The binder covers a largely hydrophobic stretch of β-sheet on a Zn-ribbon domain-containing OB-fold protein from Burkholderiaceae, together with an exposed strand edge and the neighbouring loops.

The target sequence is: MFVPREEGVALLTSCCDACGQVFFPRRQQCLKCGGATRDTEVGPAGRLFSFSTVHMPTVHFKPPYSVGLIELDDGLRIFSPISREEGQAFAVGMPMHARPRVLWTDESGEVDGFEFVPA

The starting minibinder, 94 residues long, is: SSELTEEIEKLIEEVLREHGYDIDVHLSDAEDAEAIVDFIPSIMRGVIEDGWEIAMEIATEIANRIAEILGLSDNGLSRYFPQAADNYLIPRSQ

Modelled complex:
Amino acid sequence: MFVPREEGVALLTSCCDACGQVFFPRRQQCLKCGGATRDTEVGPAGRLFSFSTVHMPTVHFKPPYSVGLIELDDGLRIFSPISREEGQAFAVGMPMHARPRVLWTDESGEVDGFEFVPA
Amino acid sequence: SSELTEEIEKLIEEVLREHGYDIDVHLSDAEDAEAIVDFIPSIMRGVIEDGWEIAMEIATEIANRIAEILGLSDNGLSRYFPQAADNYLIPRSQ
């Protein structure tokens, strides 16, 4: 689904050969036109399209925690956990950067993923 | 407009709170129907733990009220939700 790189995280995508539609996660067949896809990558740079802060407990996350839609260069939008340092603020349109993150730990071990942070 | 976007943000937050979800909302442009179509299913899918069917029922309620504010036809936003949901996955333990 994603791979660590020196510059951050590369998201593993597909691009339709016929129509150019981009998919995450990867698909072998285009949902729009049914054509074949090729393997592509996007990120780690993105833009914060919209975001929310969750103030109620969930199974794996202690409130408050933030999530956002990240728009990438191809117009692809990815829903992702987001985080920031104290003293930073999220703003719609701001540059963001993907990095590896352990999302949570349970009895099966660490669940690896990624998050976007202010660039 | 920023005033309309703020009104729609508050509407979304209010409906979510009525269903027991305490979630703040910050949108790019509420006058752009495509921005709404991408946001609502993503937040519902990514945060709501009650199950997909319940989450989409709430999302449909929100979308229909927003469509009324924007002067769109019945289900003018919610009819696009099934397609949008496939593009907004994050890893979750299931």
């Amino acid at each position: 689904m994603f791979v660590p790189r020196e510059e951050g995280v590369a998201l593993l995508t597909s691009c339709c050969d016929a129509c150019g539609q981009v998919f995450f996660p990867r698909r072998q067949q285009c949902l729009k036109c049914g054509g074949a896809t090729r393997d592509t990558e996007v990120g780690p740079a993105g833009r914060l399209f919209s975001f929310s802060t969750v103030h109620m407990p969930t199974v794996h996350f202690k409130p408050p925690y933030s999530v956002g839609l990240i728009e990438l260069d191809d117009g692809l939008r990815i829903f992702s956990p987001i985080s920031r340092e104290e003293g930073q603020a999220f703003a719609v349109g701001m540059p963001m950067h993907a990095r590896p993150r352990v999302l949570w730990t349970d009895e099966s071990g660490e669940v690896d993923g990624f998050e976007f942070v202010p660039a | 407009s920023s005033e309309l976007t703020e009104e729609i943000e508050k509407l979304i937050e209010e409906v979510l709170r009525e269903h027991g979800y305490d979630i703040d909302v910050h949108l790019s442009d509420a006058e752009d129907a495509e921005a709404i179509v991408d946001f609502i299913p993503s937040i519902m899918r990514g945060v709501i733990e009650d199950g997909w069917e319940i989450a989409m029922e709430i999302a449909t309620e929100i979308a229909n009220r927003i469509a009324e504010i924007l002067g769109l036809s019945d289900n003018g936003l919610s009819r696009y939700f099934p397609q949008a949901a496939d593009n907004y996955l994050i890893p979750r333990s299931q």

The binder's first strand pairs with the edge at target F51 and T53, its second helix lies across target L69 and F79, and its C-terminal loop reaches target W104. All structures and binding effects described here are computed, not measured. Each step is compared with the reference, the best design up to that point.

## Step 1: Positions 21 and 26

The substitutions are Y to M at position 21 and H to D at position 26. Binder Y21 rests on target M56, while H26 lies against target F51 and pairs with its backbone. Predicted engagement of the target wanes sharply. No reliable pose emerges, so neither substitution can be singled out.

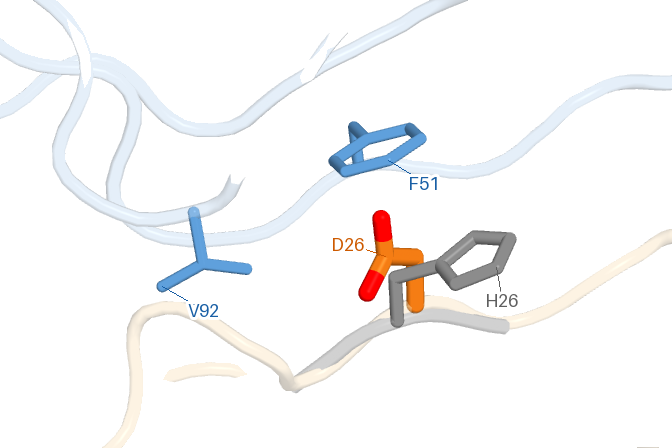
H to D at position 26, overlaid on the earlier pose, with the old side chain gray, the new one orange and target F51 and V92 blue. The close-ups each come from a single predicted structure, whose polar contacts are dashed; some don't hold up in repeat predictions, and the text doesn't count them.

## Step 2: Positions 26, 90 and 93

This step combines H to F at position 26, I to N at position 90 and S to N at position 93. The old residues touch target F51, F79 and W104, respectively. The variant loses much of its predicted affinity and cannot be placed with confidence. Polar asparagine may suit the aromatic surface poorly, although the loss of binder H26 could also be responsible.

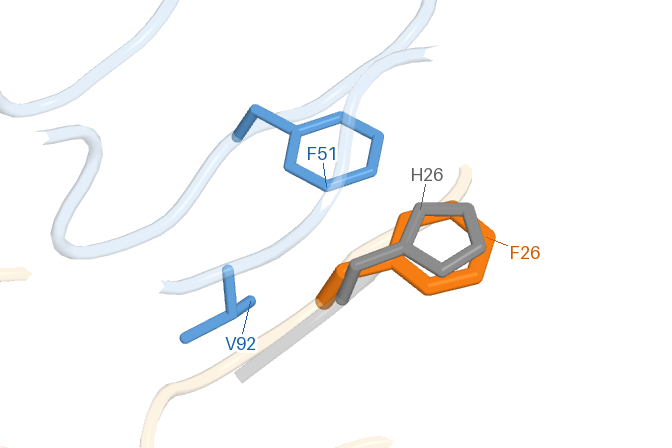
H to F at position 26, with target F51 and V92.

## Step 3: Positions 21 and 46

Y to W at position 21 enlarges the ring on target M56, and G to K at position 46 replaces a helix residue that grazes target F79. With these substitutions, the reference is expected to remain the better binder. W21 keeps its partner and K46 reaches target F79, but binder E49 loses target T58 and its hydrogen bond to target V59. The added bulk may shift the binder away from that loop.

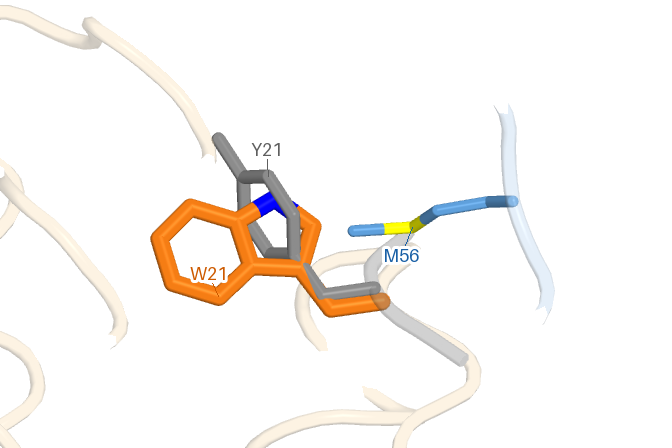
Y to W at position 21, with target M56.

## Step 4: Positions 23 and 35

I to K at position 23 and A to G at position 35 replace residues that lie on target M56 and F49, respectively. In the modelled complex, the variant binds far less favorably than the reference. Its placement is uncertain, but a charge at a hydrophobic site and a helix-weakening glycine are both plausible causes.

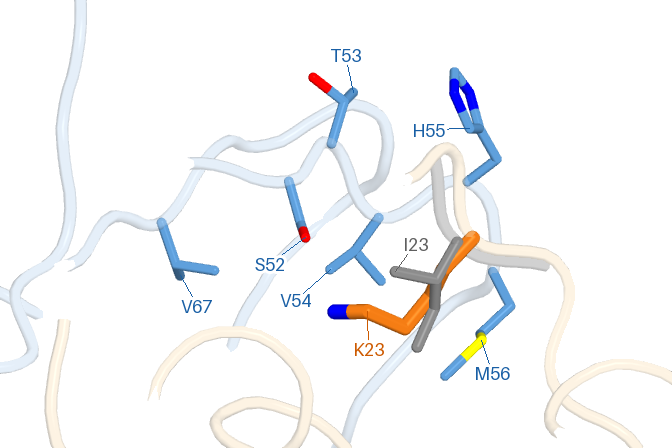
I to K at position 23, overlaid on the earlier pose, with target V54, M56 and V67.

## Step 5: Positions 88 and 89

The C-terminal loop takes Y to M at position 88 and L to V at position 89. Y88 touches target L69 and R77, and L89 touches target P25. The prediction indicates no real difference, and the reference is retained. M88 moves to target F79, while V89 pairs with that residue's backbone and meets target F24, I78, S80 and F114. These new contacts may merely offset those surrendered.

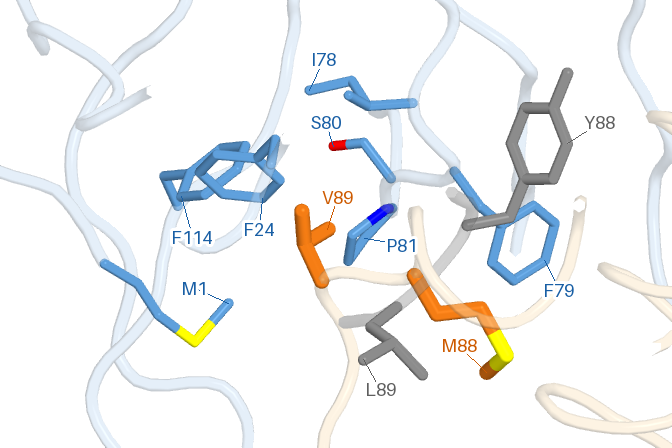
Y to M at position 88 and L to V at position 89, with target F24, F79 and F114.

## Step 6: Positions 27, 88 and 90

The substitutions are L to K at position 27, Y to F at position 88 and I to V at position 90. L27 only skims target F49, S50 and V92, whereas Y88 contacts target L69 and R77, and I90 contacts target F79. Computed engagement falls steeply, leaving no dependable pose. Lysine might disturb the binder's strand, but its effect is not isolated.

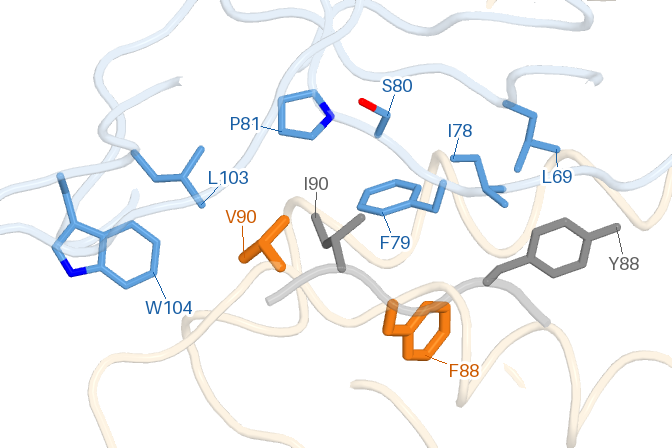
Y to F at position 88 and I to V at position 90, with target L69, F79 and W104.

## Step 7: Positions 43 and 90

I to L at position 43 and I to L at position 90 reshape a helix residue and a loop residue, both against target F79. The variant gains predicted affinity and becomes the reference. L43 turns to target S52, and L90 only brushes target W104. Binder F39 now also meets target F51 and S52, and binder S28 pairs with the backbone of target F49. Leucine, branched farther from the backbone than isoleucine, may let the helix settle better on the sheet.

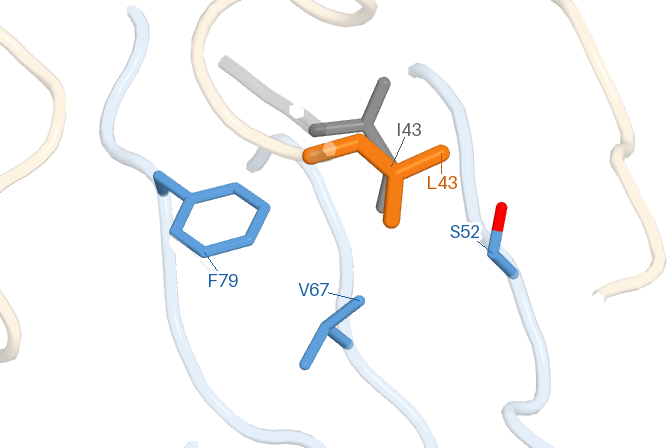
I to L at position 43, with target S52, V67 and F79.

## Step 8: Positions 42, 89 and 92

This step makes S to Y at position 42, L to P at position 89 and R to W at position 92. S42 sits against target F79, while L89 and R92 scarcely reach target F79 and M1, respectively. The reference is predicted to be outperformed, and all three substitutions are carried forward. Y42 covers target L69 and F79, P89 meets target P25, and W92 lodges among target F61, F79, P81 and W104. The large rings probably bury more hydrophobic surface, and proline may steady the loop.

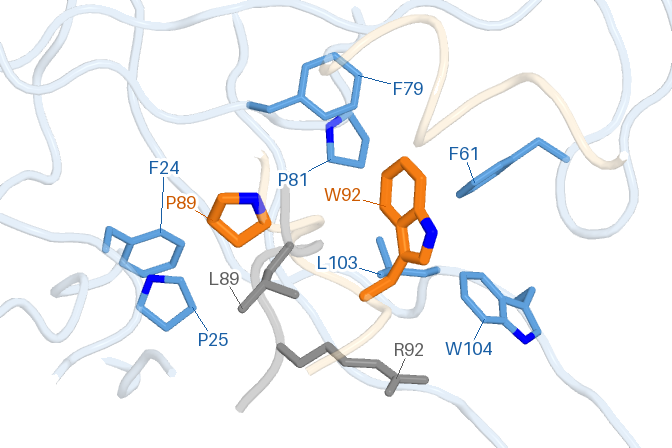
R to W at position 92 and L to P at position 89, with the old binder overlaid on the new pose beside target P25, F61, F79 and W104.

## Step 9: Positions 28, 38 and 42

S to R at position 28 accompanies D to E at position 38 and Y to G at position 42. S28 hydrogen-bonds to target F49 and S50, D38 forms a salt bridge with target R77, and Y42 covers target L69 and F79. The modelled variant binds less favorably than the reference. R28 gains a salt bridge to target E71 and E38 preserves the existing one, but G42 hardly reaches the target. Losing the ring probably outweighs the added charge pairing.

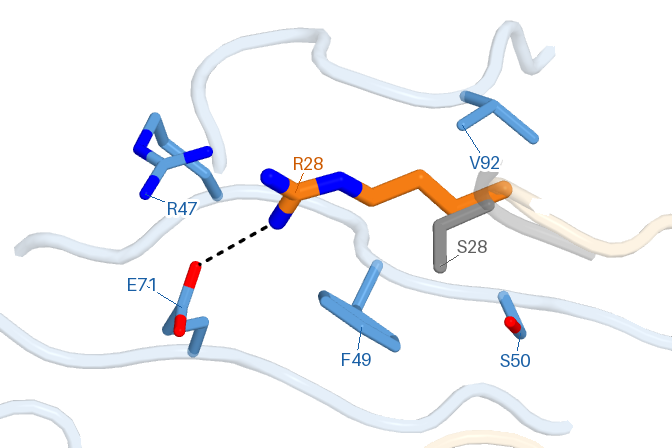
S to R at position 28, with target F49, E71 and V92.

## Step 10: Positions 23 and 28

I to V at position 23 shortens a side chain on target V54 and M56, and S to R at position 28 lengthens one beside target F49 and S50. The calculations point to a large loss of affinity. V23 releases target M56, R28 approaches target R77, and binder D38 loses its salt bridge there. Repulsion between the arginines may compound the thinner packing.

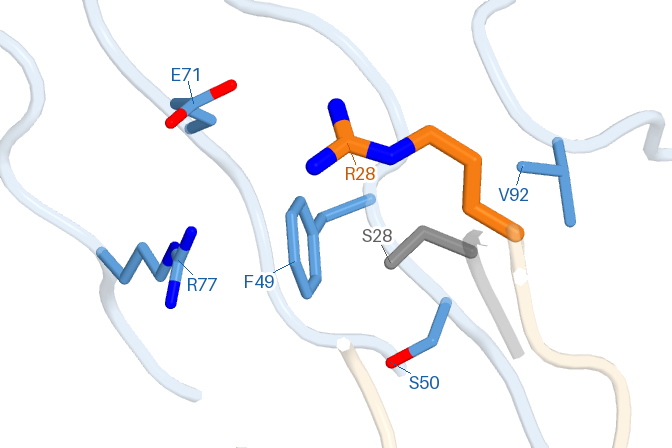
S to R at position 28, with target F49, R77 and V92.

## Step 11: Positions 23 and 92

I to V at position 23 is paired with W to F at position 92. I23 touches target V54 and M56, and W92 touches target F61, F79, P81 and W104. On computed binding, the variant underperforms the reference. V23 again loses target M56, and F92 contacts only target L103 and W104. Both smaller side chains seem to fill their sites less completely.

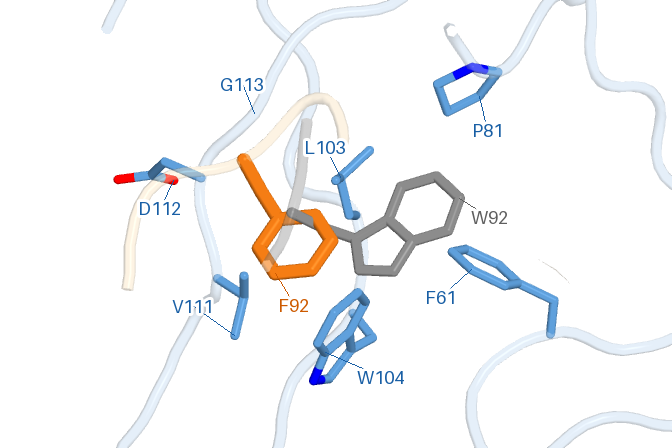
W to F at position 92, with target F61, P81, L103 and W104.

## Step 12: Positions 26, 39 and 94

The substitutions are H to D at position 26, F to Y at position 39 and Q to L at position 94. H26 pairs with target F51, F39 sits among target S50, F51, S52, G68, L69 and F79, and Q94 grazes target M1. Predicted engagement drops markedly, with no trustworthy pose. An enclosed site may not accommodate the tyrosine hydroxyl, although every variant lacking binder H26 has fared similarly.

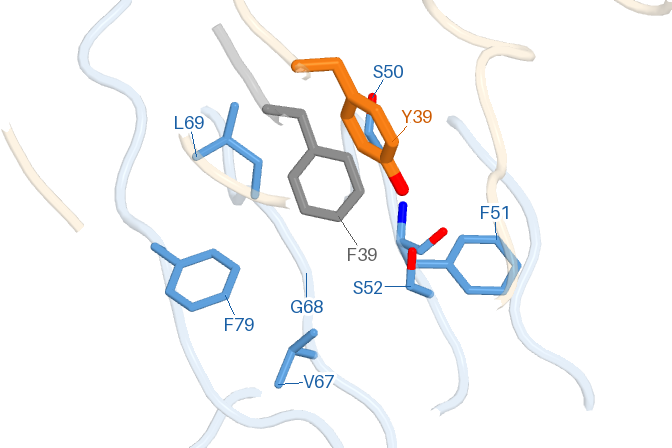
F to Y at position 39, overlaid on the earlier pose, with target S50, S52, L69 and F79.

## Step 13: Positions 43 and 89

L to Y at position 43 and P to V at position 89 alter the residues on target S52 and P25, respectively. The variant is predicted to lose a great deal of affinity. V89 keeps its partner, but Y43 shifts to target V67, binder F39 leaves target F51, and binder S28 loses its hydrogen bonds. The bulky ring may wedge the helix away from the sheet.

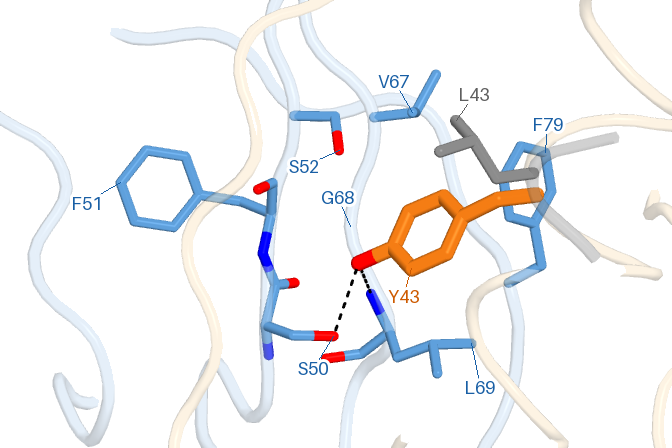
L to Y at position 43, with target S52, V67 and F79.

## Step 14: Positions 28 and 49

This step makes S to P at position 28 and E to D at position 49. S28 bonds to target F49 and S50, while E49 lies along target T58 and V59 and bonds to the latter's backbone. The variant is expected to match the reference, which stays in place. P28 rests on target F49 without the hydrogen bonds, suggesting that they are dispensable, and the shorter D49 still bonds to target V59.

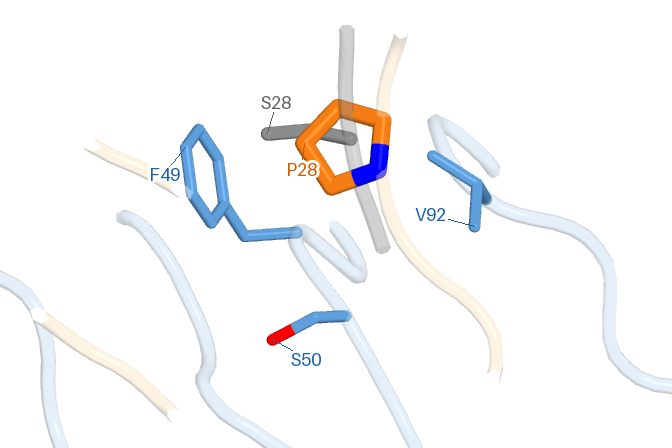
S to P at position 28, with target F49, S50 and V92.

## Step 15: Positions 24 and 43

D to N at position 24 is combined with L to F at position 43. D24 hydrogen-bonds to target S52, T53 and H55, and L43 touches target S52. In the computed complex, binding is much less favorable. N24 retains the bonds and F43 adds target V67 and F79, but binder F39 loses target F51 and S52. As in step 13, a ring at position 43 appears to displace F39, though the lost charge may also matter.

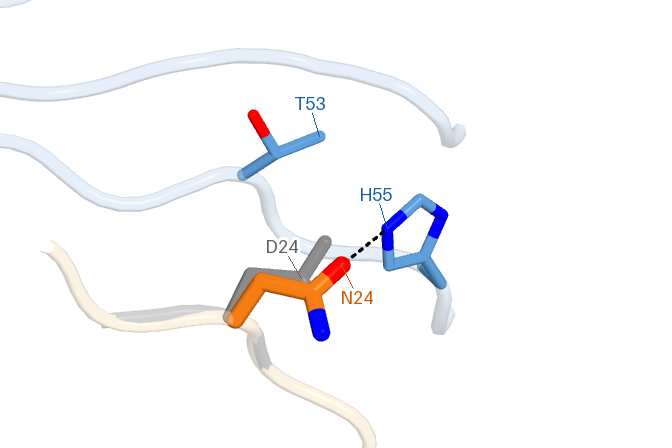
D to N at position 24, with target T53 and H55.

## Step 16: Positions 22 and 42

D to N at position 22 changes the backbone partner of target H55, and Y to A at position 42 changes the residue over target L69 and F79. The predicted result is a loss of affinity. N22 keeps the same contacts, whereas A42 no longer reaches target L69. Together with step 9, this suggests that the tyrosine ring contributes to binding.

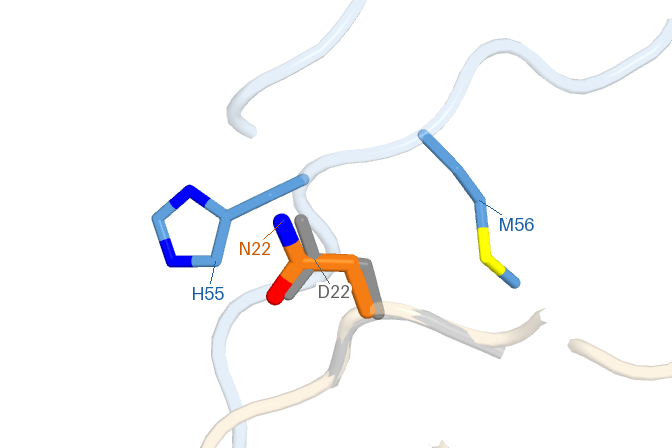
D to N at position 22, with target H55 and M56.

## Step 17: Positions 18, 23 and 28

E to K at position 18 joins I to V at position 23 and S to R at position 28. E18, in the first helix, has no lasting target contact; I23 touches target V54 and M56, and S28 bonds to target F49 and S50. The variant is predicted to underperform the reference, though less severely than in step 10. Here V23 keeps both partners, and R28 pairs with target E71 while remaining near target R77. K18 makes no steady contact either, so any influence is presumably indirect.

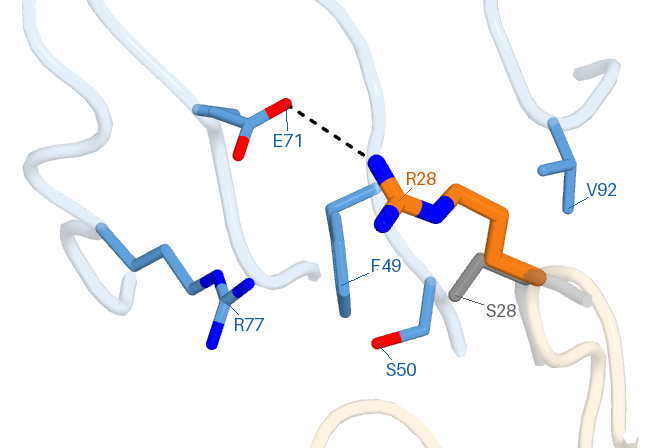
S to R at position 28, with target F49, E71 and R77.

## Step 18: Positions 24 and 49

D to K at position 24 and E to M at position 49 replace acidic side chains that hydrogen-bond to target H55 and the backbone of target V59, respectively. Modelled engagement weakens greatly. K24 keeps its backbone pairing but loses the bond to target H55, and M49 moves to target H60 and F61. Nonpolar contact apparently does not compensate for the lost hydrogen bonds.

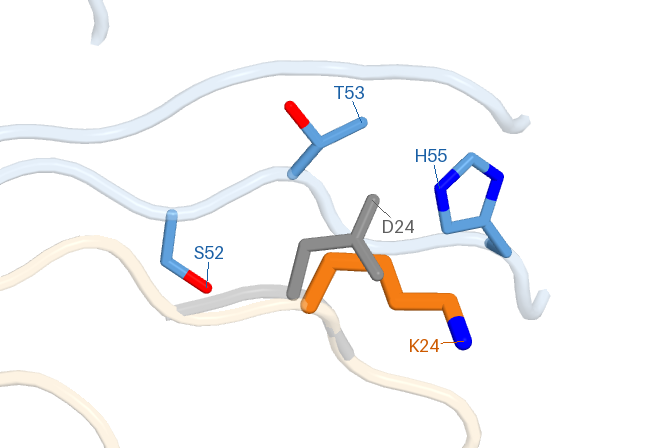
D to K at position 24, with target S52, T53 and H55.

## What the target wants from a binder

The best design is that of step 8, which carries L43 and L90 from step 7 and adds Y42, P89 and W92. It is predicted to bind far better than the starting design, through a confidently modelled interface.

Its sequence is: SSELTEEIEKLIEEVLREHGYDIDVHLSDAEDAEAIVDFIPYLMRGVIEDGWEIAMEIATEIANRIAEILGLSDNGLSRYFPQAADNYPLPWSQ

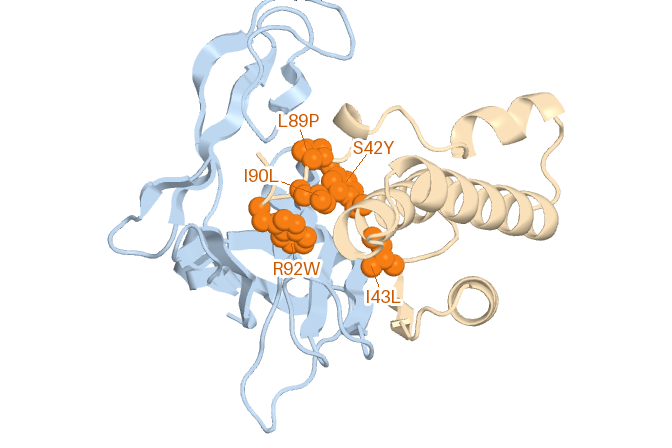
The final complex, with the target pale blue, the binder pale orange and the side chains that differ from the start as orange spheres.

The predictions favor a binder that pairs with the target's strand edge through positions 22, 24 and 26, keeping H26 against target F51 and the hydrophobic Y21 and I23 against target M56. On the helix, they favor F39 seated on the sheet, an aromatic residue at position 42 over target L69 and F79, and leucine at position 43. In the C-terminal loop, tryptophan at position 92 suits the site lined by target F61, F79, P81 and W104. Acidic residues at binder positions 24, 38 and 49 complement target H55, R77 and the V59 backbone, respectively.

Because the substitutions come in groups, these individual preferences remain inferences. With that reservation, the predictions disfavor aromatic rings at position 43, very small residues at position 42, lysine or valine at position 23, arginine at position 28 near target R77, and replacement of binder H26.